# Swaps in a nanobody against retinol binding protein 2

Target, retinol binding protein 2: KEQNIFKHWHCCFIVFPPDIDFATRKIAAHLTQTKVIVQNGDKFETKTLSTFRNYEVNFTVGEEFEEFTKGLDNRTIQTLVTWDGDKLVAVQKGEKANRGWKQWIEGDLLHLDIYVEDKVCKQVFKKKP

Starting nanobody (numbered sequentially, as is the target): EVQLVESGGGLVQPGGSLRLSCAASGYTSILDLTGWYRQAPGKGREFVAAIGSNGYIVYADSVKGRFTISRDNSKNTVYLQMNSLRAEDTAVYYCAARNLIYFFRTYWGQGTQVTVSS

Structure prediction before any mutation:
């Protein structure tokens, strides 16, 4: 496990479910996102930064916490993040079924799968130089 | 949540102009793009124009050069200026706004009728 690591990642593409129209995909390709992740053992401080909104969540792996999804969909949920091998896996309990995410690193790429009900958004971030 | 209210529809002659407005209220900071779709009787809903929170704009080929989308951030309002209107532009026009980053969420207005006829 890495300690006191401060990393910046910028989004290089997003894969939407197939029913998303072409114009929406084109606009989404021009949105920018940066992830900032600071890890100290099992403790994580994370930020997702974009042109018009920022989202912050801090957690300790294995410890359930209340999360308010400010600026996303503004929901109060109970979130538990655990390790599944080299992947972080989040279960987010609230109003919507099958809500959660998975994050993992492959080389210089950070992968993020976000899921809610029957939909999955796959995002890939590249480490900034 | 987010609510969208369209206005500006009506009856107009071919070659005329209308300006549609889509006013957003509520948690509008969660919206990544806002756009216009239309549905003529007996047809599916079709894309017209959209503008992203970053200012990027996309038009359907059928309206390019005739329609202009714009945004006034101080009023949380997106406009569709429709010029050189044709009979085939007749439809209910829906404003849609989307959050694309986390939940693929789309908010829809109730629609405003645009009728182009002599």
């Amino acid at each position: 496990k890495e300690q006191n690591i401060f990393k910046h990642w910028h989004c290089c593409f997003i894969v939407f479910p197939p029913d998303i129209d072409f114009a929406t995909r084109k606009i989404a390709a021009h949105l920018t996102q940066t992830k900032v992740i600071v890890q100290n053992g099992d403790k994580f401080e994370t930020k997702t930064l974009s042109t018009f909104r920022n989202y912050e969540v801090n957690f300790t792996v294995g410890e359930e916490f209340e999360e308010f999804t400010k600026g996303l969909d503004n929901r109060t949920i109970q979130t538990l993040v655990t390790w599944d091998g080299d992947k972080l896996v989040a279960v987010q309990k609230g109003e919507k079924a099958n809500r959660g995410w998975k994050q993992w690193i492959e080389g210089d790429l950070l992968h993020l799968d976000i899921y809610v009900e029957d939909k999955v958004c796959k995002q890939v971030f590249k480490k900034k130089p | 949540e987010v609510q969208l209210v369209e206005s500006g529809g009506g009856l107009v002659q071919p070659g005329g102009s209308l300006r549609l407005s889509c006013a957003a209220s509520g948690y509008t900071s969660i919206l990544d793009l806002t756009g216009w779709y239309r549905q003529a009787p007996g047809k599916g809903r079709e894309f017209v124009a959209a503008i992203g929170s970053n200012g990027y704009i996309v038009y359907a080929d059928s309206v390019k050069g005739r329609f202009t989308i714009s945004r006034d951030n101080s009023k949380n309002t997106v406009y569709l200026q429709m010029n050189s209107l044709r009979a085939e532009d007749t439809a209910v026009y829906y404003c849609a706004a989307r959050n694309l980053i986390y939940f693929f969420r789309t908010y829809w207005g109730q629609g405003t009728q645009v009728t182009v006829s002599s």

All structures and binding effects described here are predicted by computation, and none is measured in the lab.

## Step 1: N99->F / I101->F / Y102->P

In the binder's CDR3, N99 hydrogen-bonds to the backbone of target L72. I101 lies against target Q33 with a backbone hydrogen bond to Q123, and Y102 touches target L72 and I114.

The trio comes out ahead of the start in the prediction and becomes the running best. F99 rests on target R53 and L72, F101 reaches I14, L31, Q33 and Q123, and P102 meets T48, Y55 and L72. Broader nonpolar contact probably helps, though no single swap can take the credit.

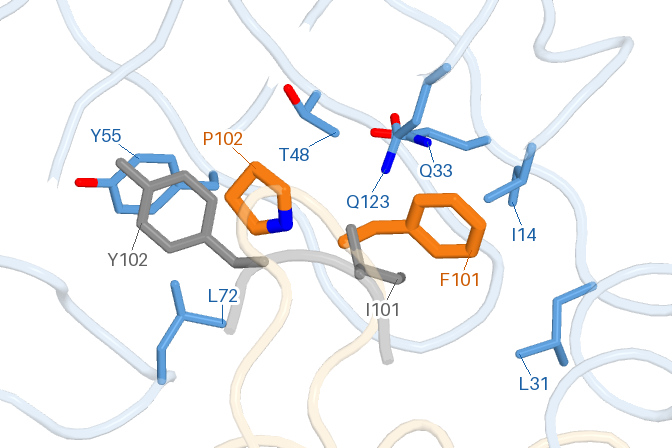
I101->F and Y102->P near target I14, L31, Q33, T48, Y55 and L72, with old side chains gray, new ones orange and target residues blue. These views use one predicted model apiece and draw its polar contacts as dashes; the text counts only contacts that most of the models share.

## Step 2: I30->A

In the running best, CDR1 residue I30 touches target F52, and its backbone hydrogen-bonds to target R53.

Predicted affinity is about the same, and I30 stays. Alanine preserves both interactions, which suggests that the larger side chain adds little.

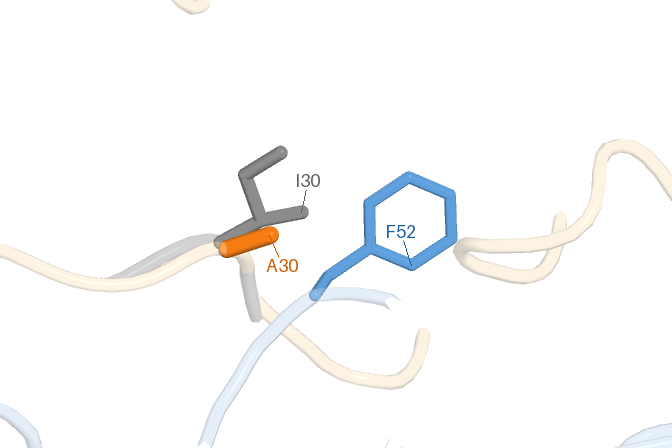
I30->A beside target F52.

## Step 3: I30->L / R98->S / F103->N

Alongside I30, this step changes two CDR3 residues. R98 forms a salt bridge with target D21 and a hydrogen bond with T24, while F103 lies against target Y55, L72 and W101.

The variant scores below the running best in the prediction and is dropped. L30 keeps the old contacts, but S98 loses both polar links, N103 only grazes the target, and binder Y37 lets go of D21. Either short polar replacement could explain the decline.

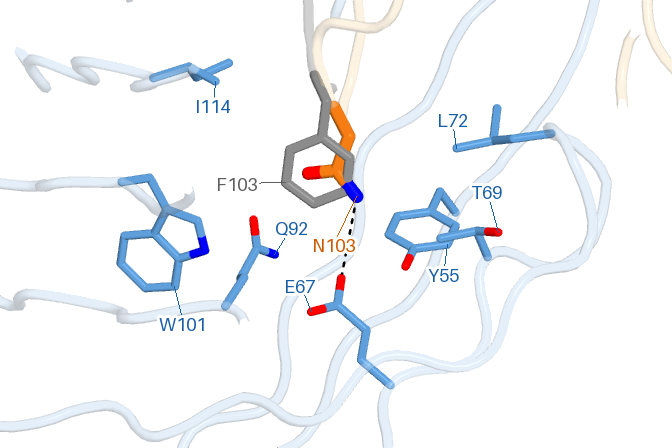
F103->N among target Y55, T69, L72, Q92 and W101.

## Step 4: L33->I / F99->N / F101->L

Binder L33, in CDR1, sits on helix residues T24 and I27 of the target. F99 touches target R53 and L72, and F101 spans I14, L31, Q33 and Q123.

Together the swaps are expected to hurt, so none is kept. I33 holds its contacts and adds target A28, N99 hydrogen-bonds to R53, and L101 reaches only Q33 and T48. Losing the aromatic rings is a plausible cause, although their effects are not separated.

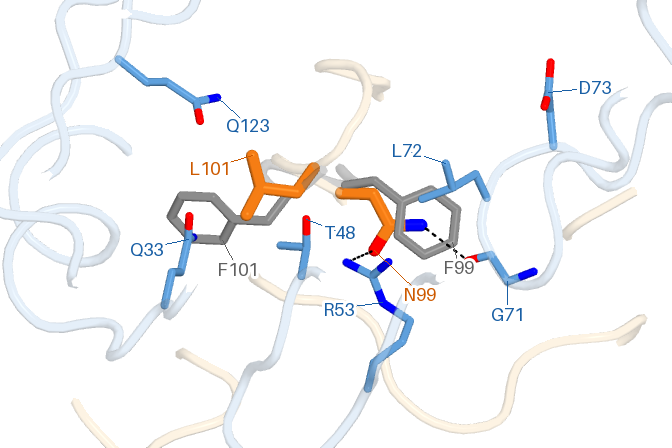
F101->L and F99->N near target Q33, T48, R53, L72 and Q123.

## Step 5: A50->N / F99->L / F103->L

A50, in the binder's CDR2, just brushes target I27. F99 and F103 both lean on target L72, with F99 also at R53 and F103 at Y55 and W101.

The prediction comes out roughly level, leaving the running best unchanged. N50 gains a hydrogen bond to target T24, and both leucines stay on L72. Nonpolar bulk may be enough at 99 and 103, unless the new bond masks a loss.

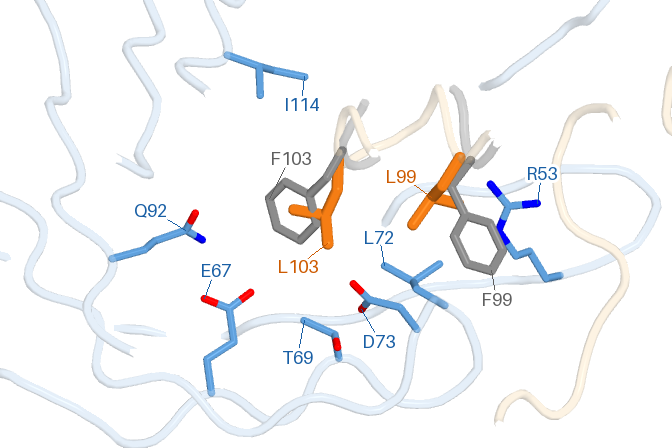
F103->L and F99->L around target R53, T69, L72 and D73.

## Step 6: L100->S

CDR3 residue L100 nestles against target F16 and A28, and its backbone hydrogen-bonds to target Q123.

Predicted affinity is far lower, so leucine stays. S100 makes only faint contact with target T24, and the binder moves on the target. Serine is probably too small and polar to anchor the loop on this hydrophobic patch.

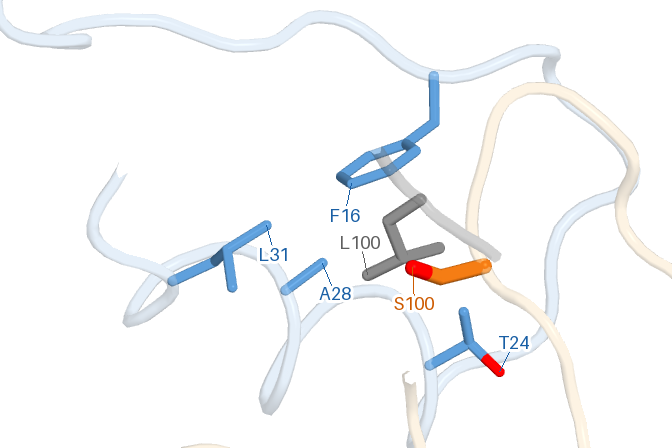
L100->S near target F16, T24, A28 and L31.

## Step 7: L33->Y / V58->M / R98->H

All three binder residues face the target's helical region: L33 at T24 and I27, CDR2's V58 at A23, K26 and I27, and R98 at T24 and neighboring D21.

This combination falls behind in the prediction and is discarded. The binder docks differently, with Y33 on target F52 and R53, M58 on I27, H30 and F52, and H98 on A23 and I27. Added bulk or the missing salt bridge may upset the original fit.

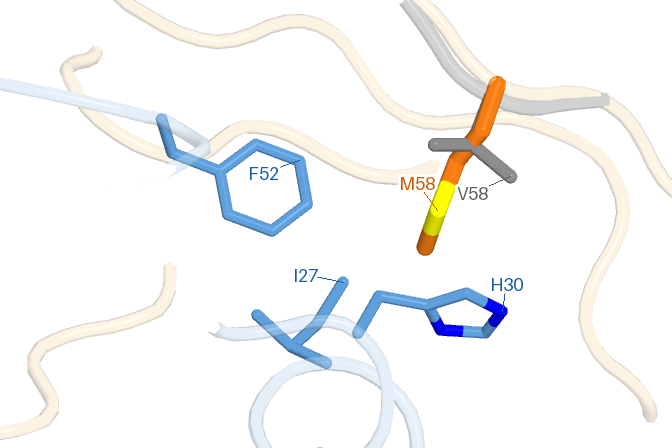
V58->M near target I27, H30 and F52, with the old binder overlaid on the new pose.

## Step 8: T28->Q / S53->G / P102->L

Binder T28, in CDR1, skims target G71 and N74. S53, in CDR2, rests on target F52, and P102 touches target T48, Y55 and L72.

The design scores far above the running best in the prediction and replaces it. Q28 has no lasting contact, G53 lies lightly beside target L31 and F52, and L102 keeps proline's partners. Nearby, binder L100 gains target T24, and F103 now sits on T69, L72 and D73. Leucine may fill its site better and glycine may relieve crowding, but their shares are unknown.

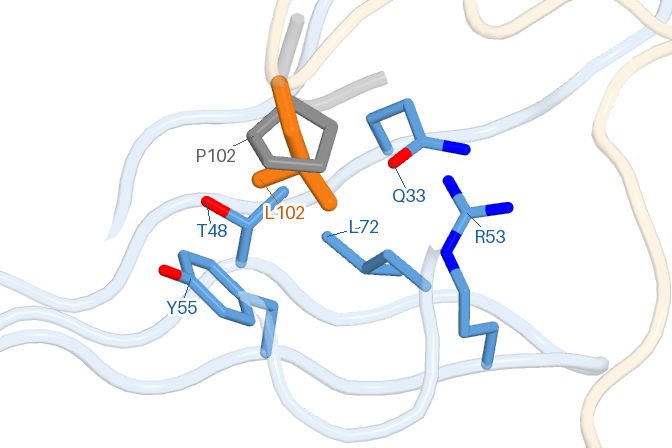
P102->L among target Q33, T48, R53, Y55 and L72.

## Step 9: L33->R

Binder L33 still covers T24 and I27 on the target helix, near the acidic D21.

Arginine is expected to hurt a great deal and is not adopted. It keeps those helix contacts and adds a salt bridge to D21 and a hydrogen bond to T24, but the binder shifts and its N-terminal residues lose hold of target D73. The new bonds apparently do not repay the cost of accommodating a long, charged side chain.

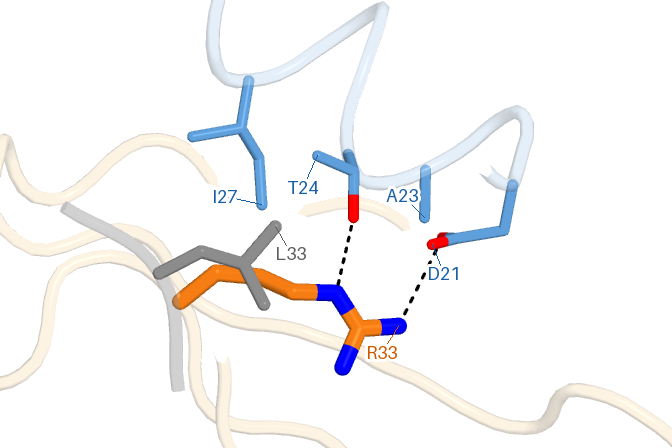
L33->R beside target D21, A23, T24 and I27.

## Step 10: L102->F

Binder L102 occupies the space between target T48, Y55 and L72.

With phenylalanine, predicted affinity is lower, and L102 is retained. The ring keeps Y55 and L72 but loses T48, suggesting that it fits less snugly than a branched aliphatic side chain.

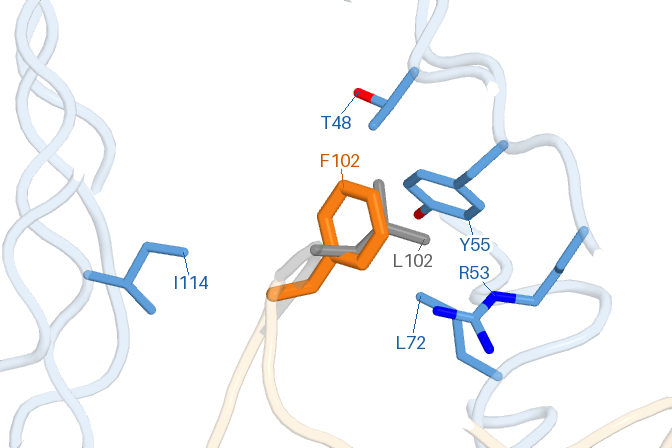
L102->F near target T48, R53, Y55, L72 and I114.

## Step 11: L102->G

This swap removes the binder side chain that touches target T48, Y55 and L72.

Glycine comes out behind in the prediction and is set aside. Only a glancing contact with target I114 remains, and binder F101 loses a backbone hydrogen bond to Q123. An unfilled site and a looser loop are likely reasons.

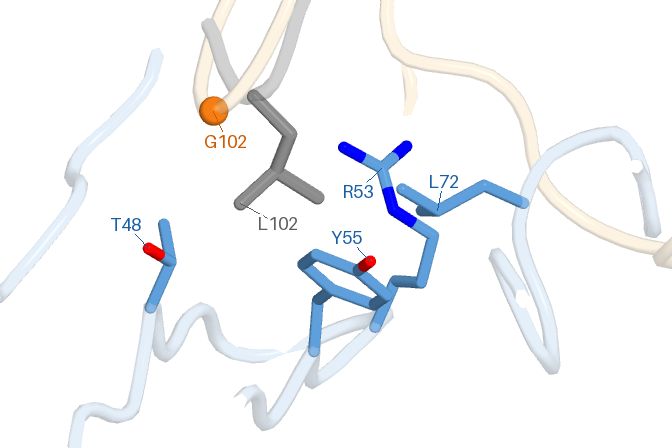
L102->G near target T48, R53, Y55 and L72.

## Step 12: Y56->E

In CDR2, Y56 lies across K26, I27 and H30 of the target helix.

The glutamate variant scores below the running best in the prediction, so Y56 stays. E56 touches I27 and hydrogen-bonds to H30, but loses K26 despite their opposite charges. The ring's broad surface seems more useful here than a negative charge.

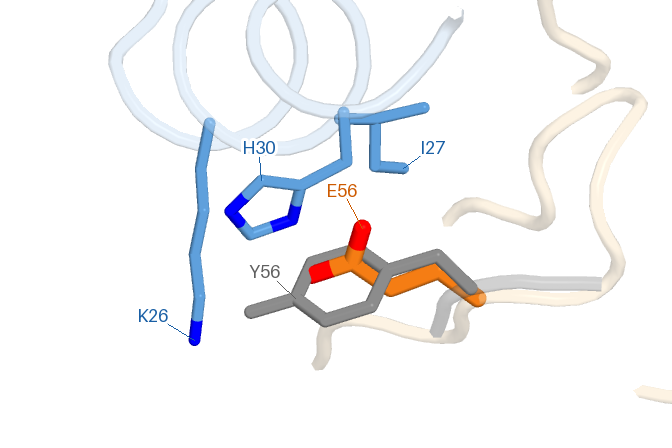
Y56->E against target K26, I27 and H30.

## Step 13: G53->N

Binder G53 makes only slight contact with target L31 and F52.

Asparagine lands far behind in the prediction and is rejected. N53 presses against F52, while backbone hydrogen bonds from binder E1 and G26 to target D73 and N74 disappear. The contacts do not fully explain so large a drop; the loop may need glycine's small size or backbone freedom.

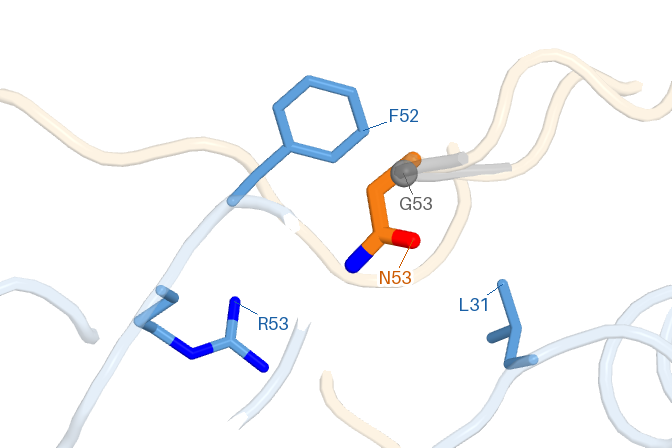
G53->N beside target L31, F52 and R53.

## Step 14: Y56->G / F103->L / R105->Y

Binder Y56 covers target K26, I27 and H30, and F103 touches T69, L72 and D73. CDR3's R105 sits close to the like-charged target R75 and R99.

Predicted affinity is much lower, and the running best stands. The binder repositions: G56 hardly reaches target I27, L103 moves to F16 and A28, and Y105 meets K96 and V116 and hydrogen-bonds to E117. Losing the ring at 56 is a suspect, given step 12, but the other swaps may contribute.

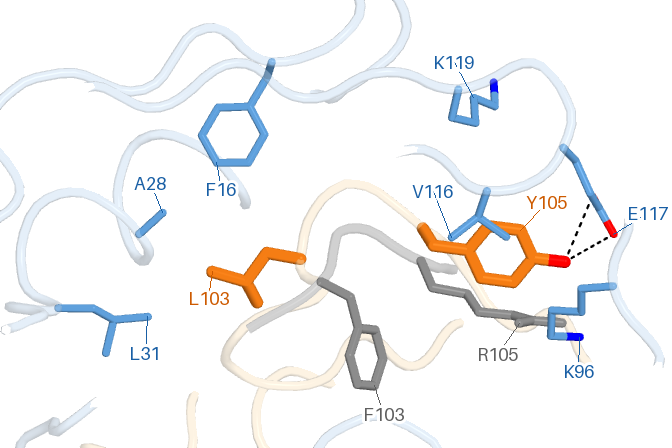
F103->L and R105->Y near target F16, A28, K96, V116 and E117, with the old binder overlaid on the new pose.

## Step 15: L31->A

The binder's own L31, in CDR1, sits at the margin of target F52 and R53.

Alanine is expected to help, and this design becomes the running best. A31 is just as peripheral, but binder S29 and I30 gain hydrogen bonds to the backbone of target L72 and G71, while E1 moves its backbone bond from D73 to N74. A smaller side chain may let CDR1 settle against this target loop.

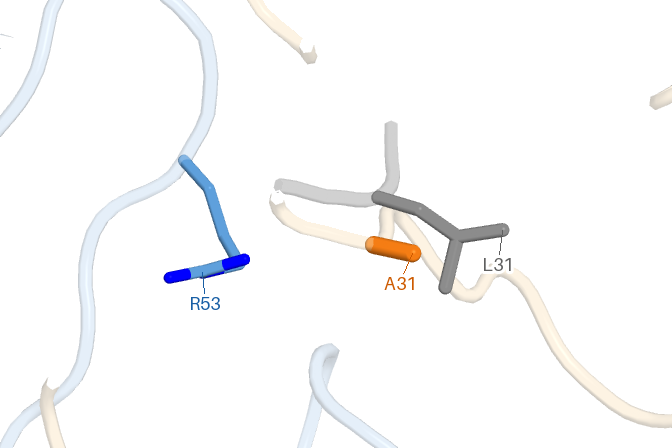
L31->A near target R53.

## Step 16: L100->E

Binder L100 is now cradled by target F16, T24 and A28.

The variant scores far below the running best in the prediction and is not carried forward. E100 leaves the patch for target L72 as the binder shifts. As with serine, a polar group seems unable to replace leucine, and burying a charge would cost more still.

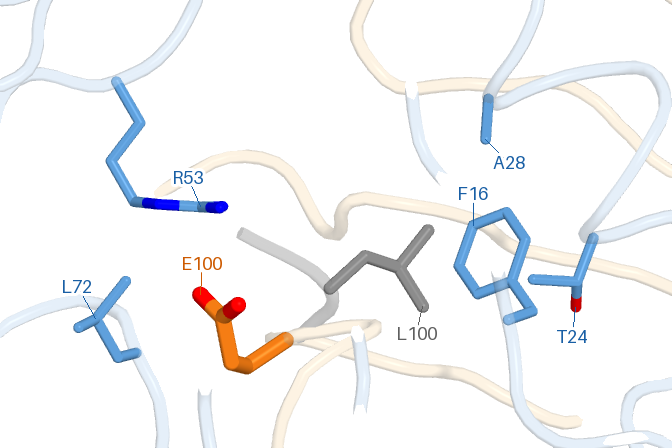
L100->E with target F16, T24, A28, R53 and L72.

## Step 17: D32->F / N54->F / Y56->L

CDR1's D32 forms a salt bridge with target R53, and CDR2's N54 hydrogen-bonds to the backbone of target H30. Both touch target L31, while Y56 lies along the helix.

These swaps come out far behind in the prediction and are dropped. In a displaced pose, both phenylalanines gather at target I27 and F52, and L56 keeps I27 and H30 but not K26. The lost polar links may have held the binder in register, though no swap is isolated.

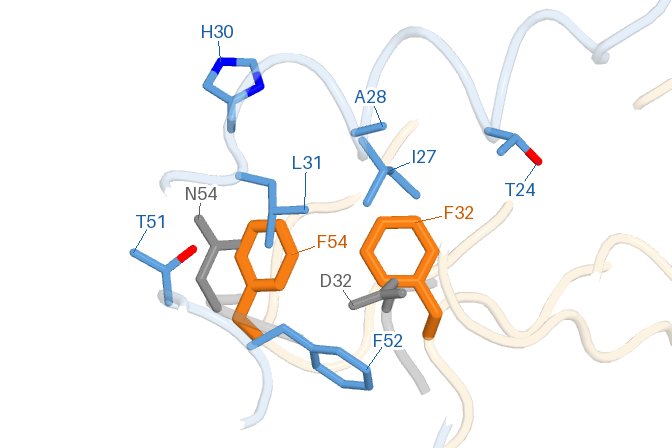
D32->F and N54->F near target I27, A28, H30, L31 and F52.

## The resulting design

The overall best comes from step 15 and carries T28->Q / L31->A / S53->G / N99->F / I101->F / Y102->L. Its predicted affinity is far higher than the start's, and its interface is modelled with confidence.

Final nanobody: EVQLVESGGGLVQPGGSLRLSCAASGYQSIADLTGWYRQAPGKGREFVAAIGGNGYIVYADSVKGRFTISRDNSKNTVYLQMNSLRAEDTAVYYCAARFLFLFFRTYWGQGTQVTVSS

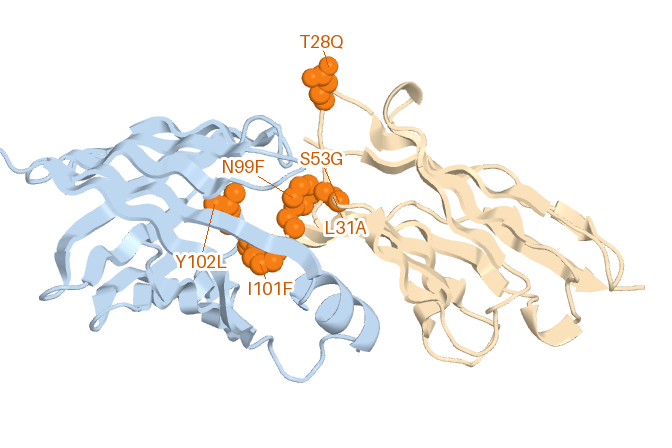
The whole final complex, with the target pale blue, the binder pale orange and side chains that differ from the start as orange spheres.

## What this target wants from a binder

The predictions favor a hydrophobic CDR3. Single swaps support leucine at binder position 100, against target F16, T24 and A28, and at 102, against T48, Y55 and L72. Grouped swaps suggest a phenylalanine at 101 reaching target I14, L31 and Q33, and sizeable nonpolar residues at 99 and 103 on L72.

On the target helix, the predictions favor binder L33 and Y56. Small residues are preferred at binder 31 and 53, while 30 tolerates alanine. The salt bridges from binder R98 to target D21 and from D32 to R53, along with N54's hydrogen bond, look worth keeping, though they are only changed in groups.

The predictions disfavor polar or charged residues at binder 100, phenylalanine or glycine at 102, asparagine at 53, arginine at 33 and glutamate at 56, even where the swap creates a new hydrogen bond or salt bridge.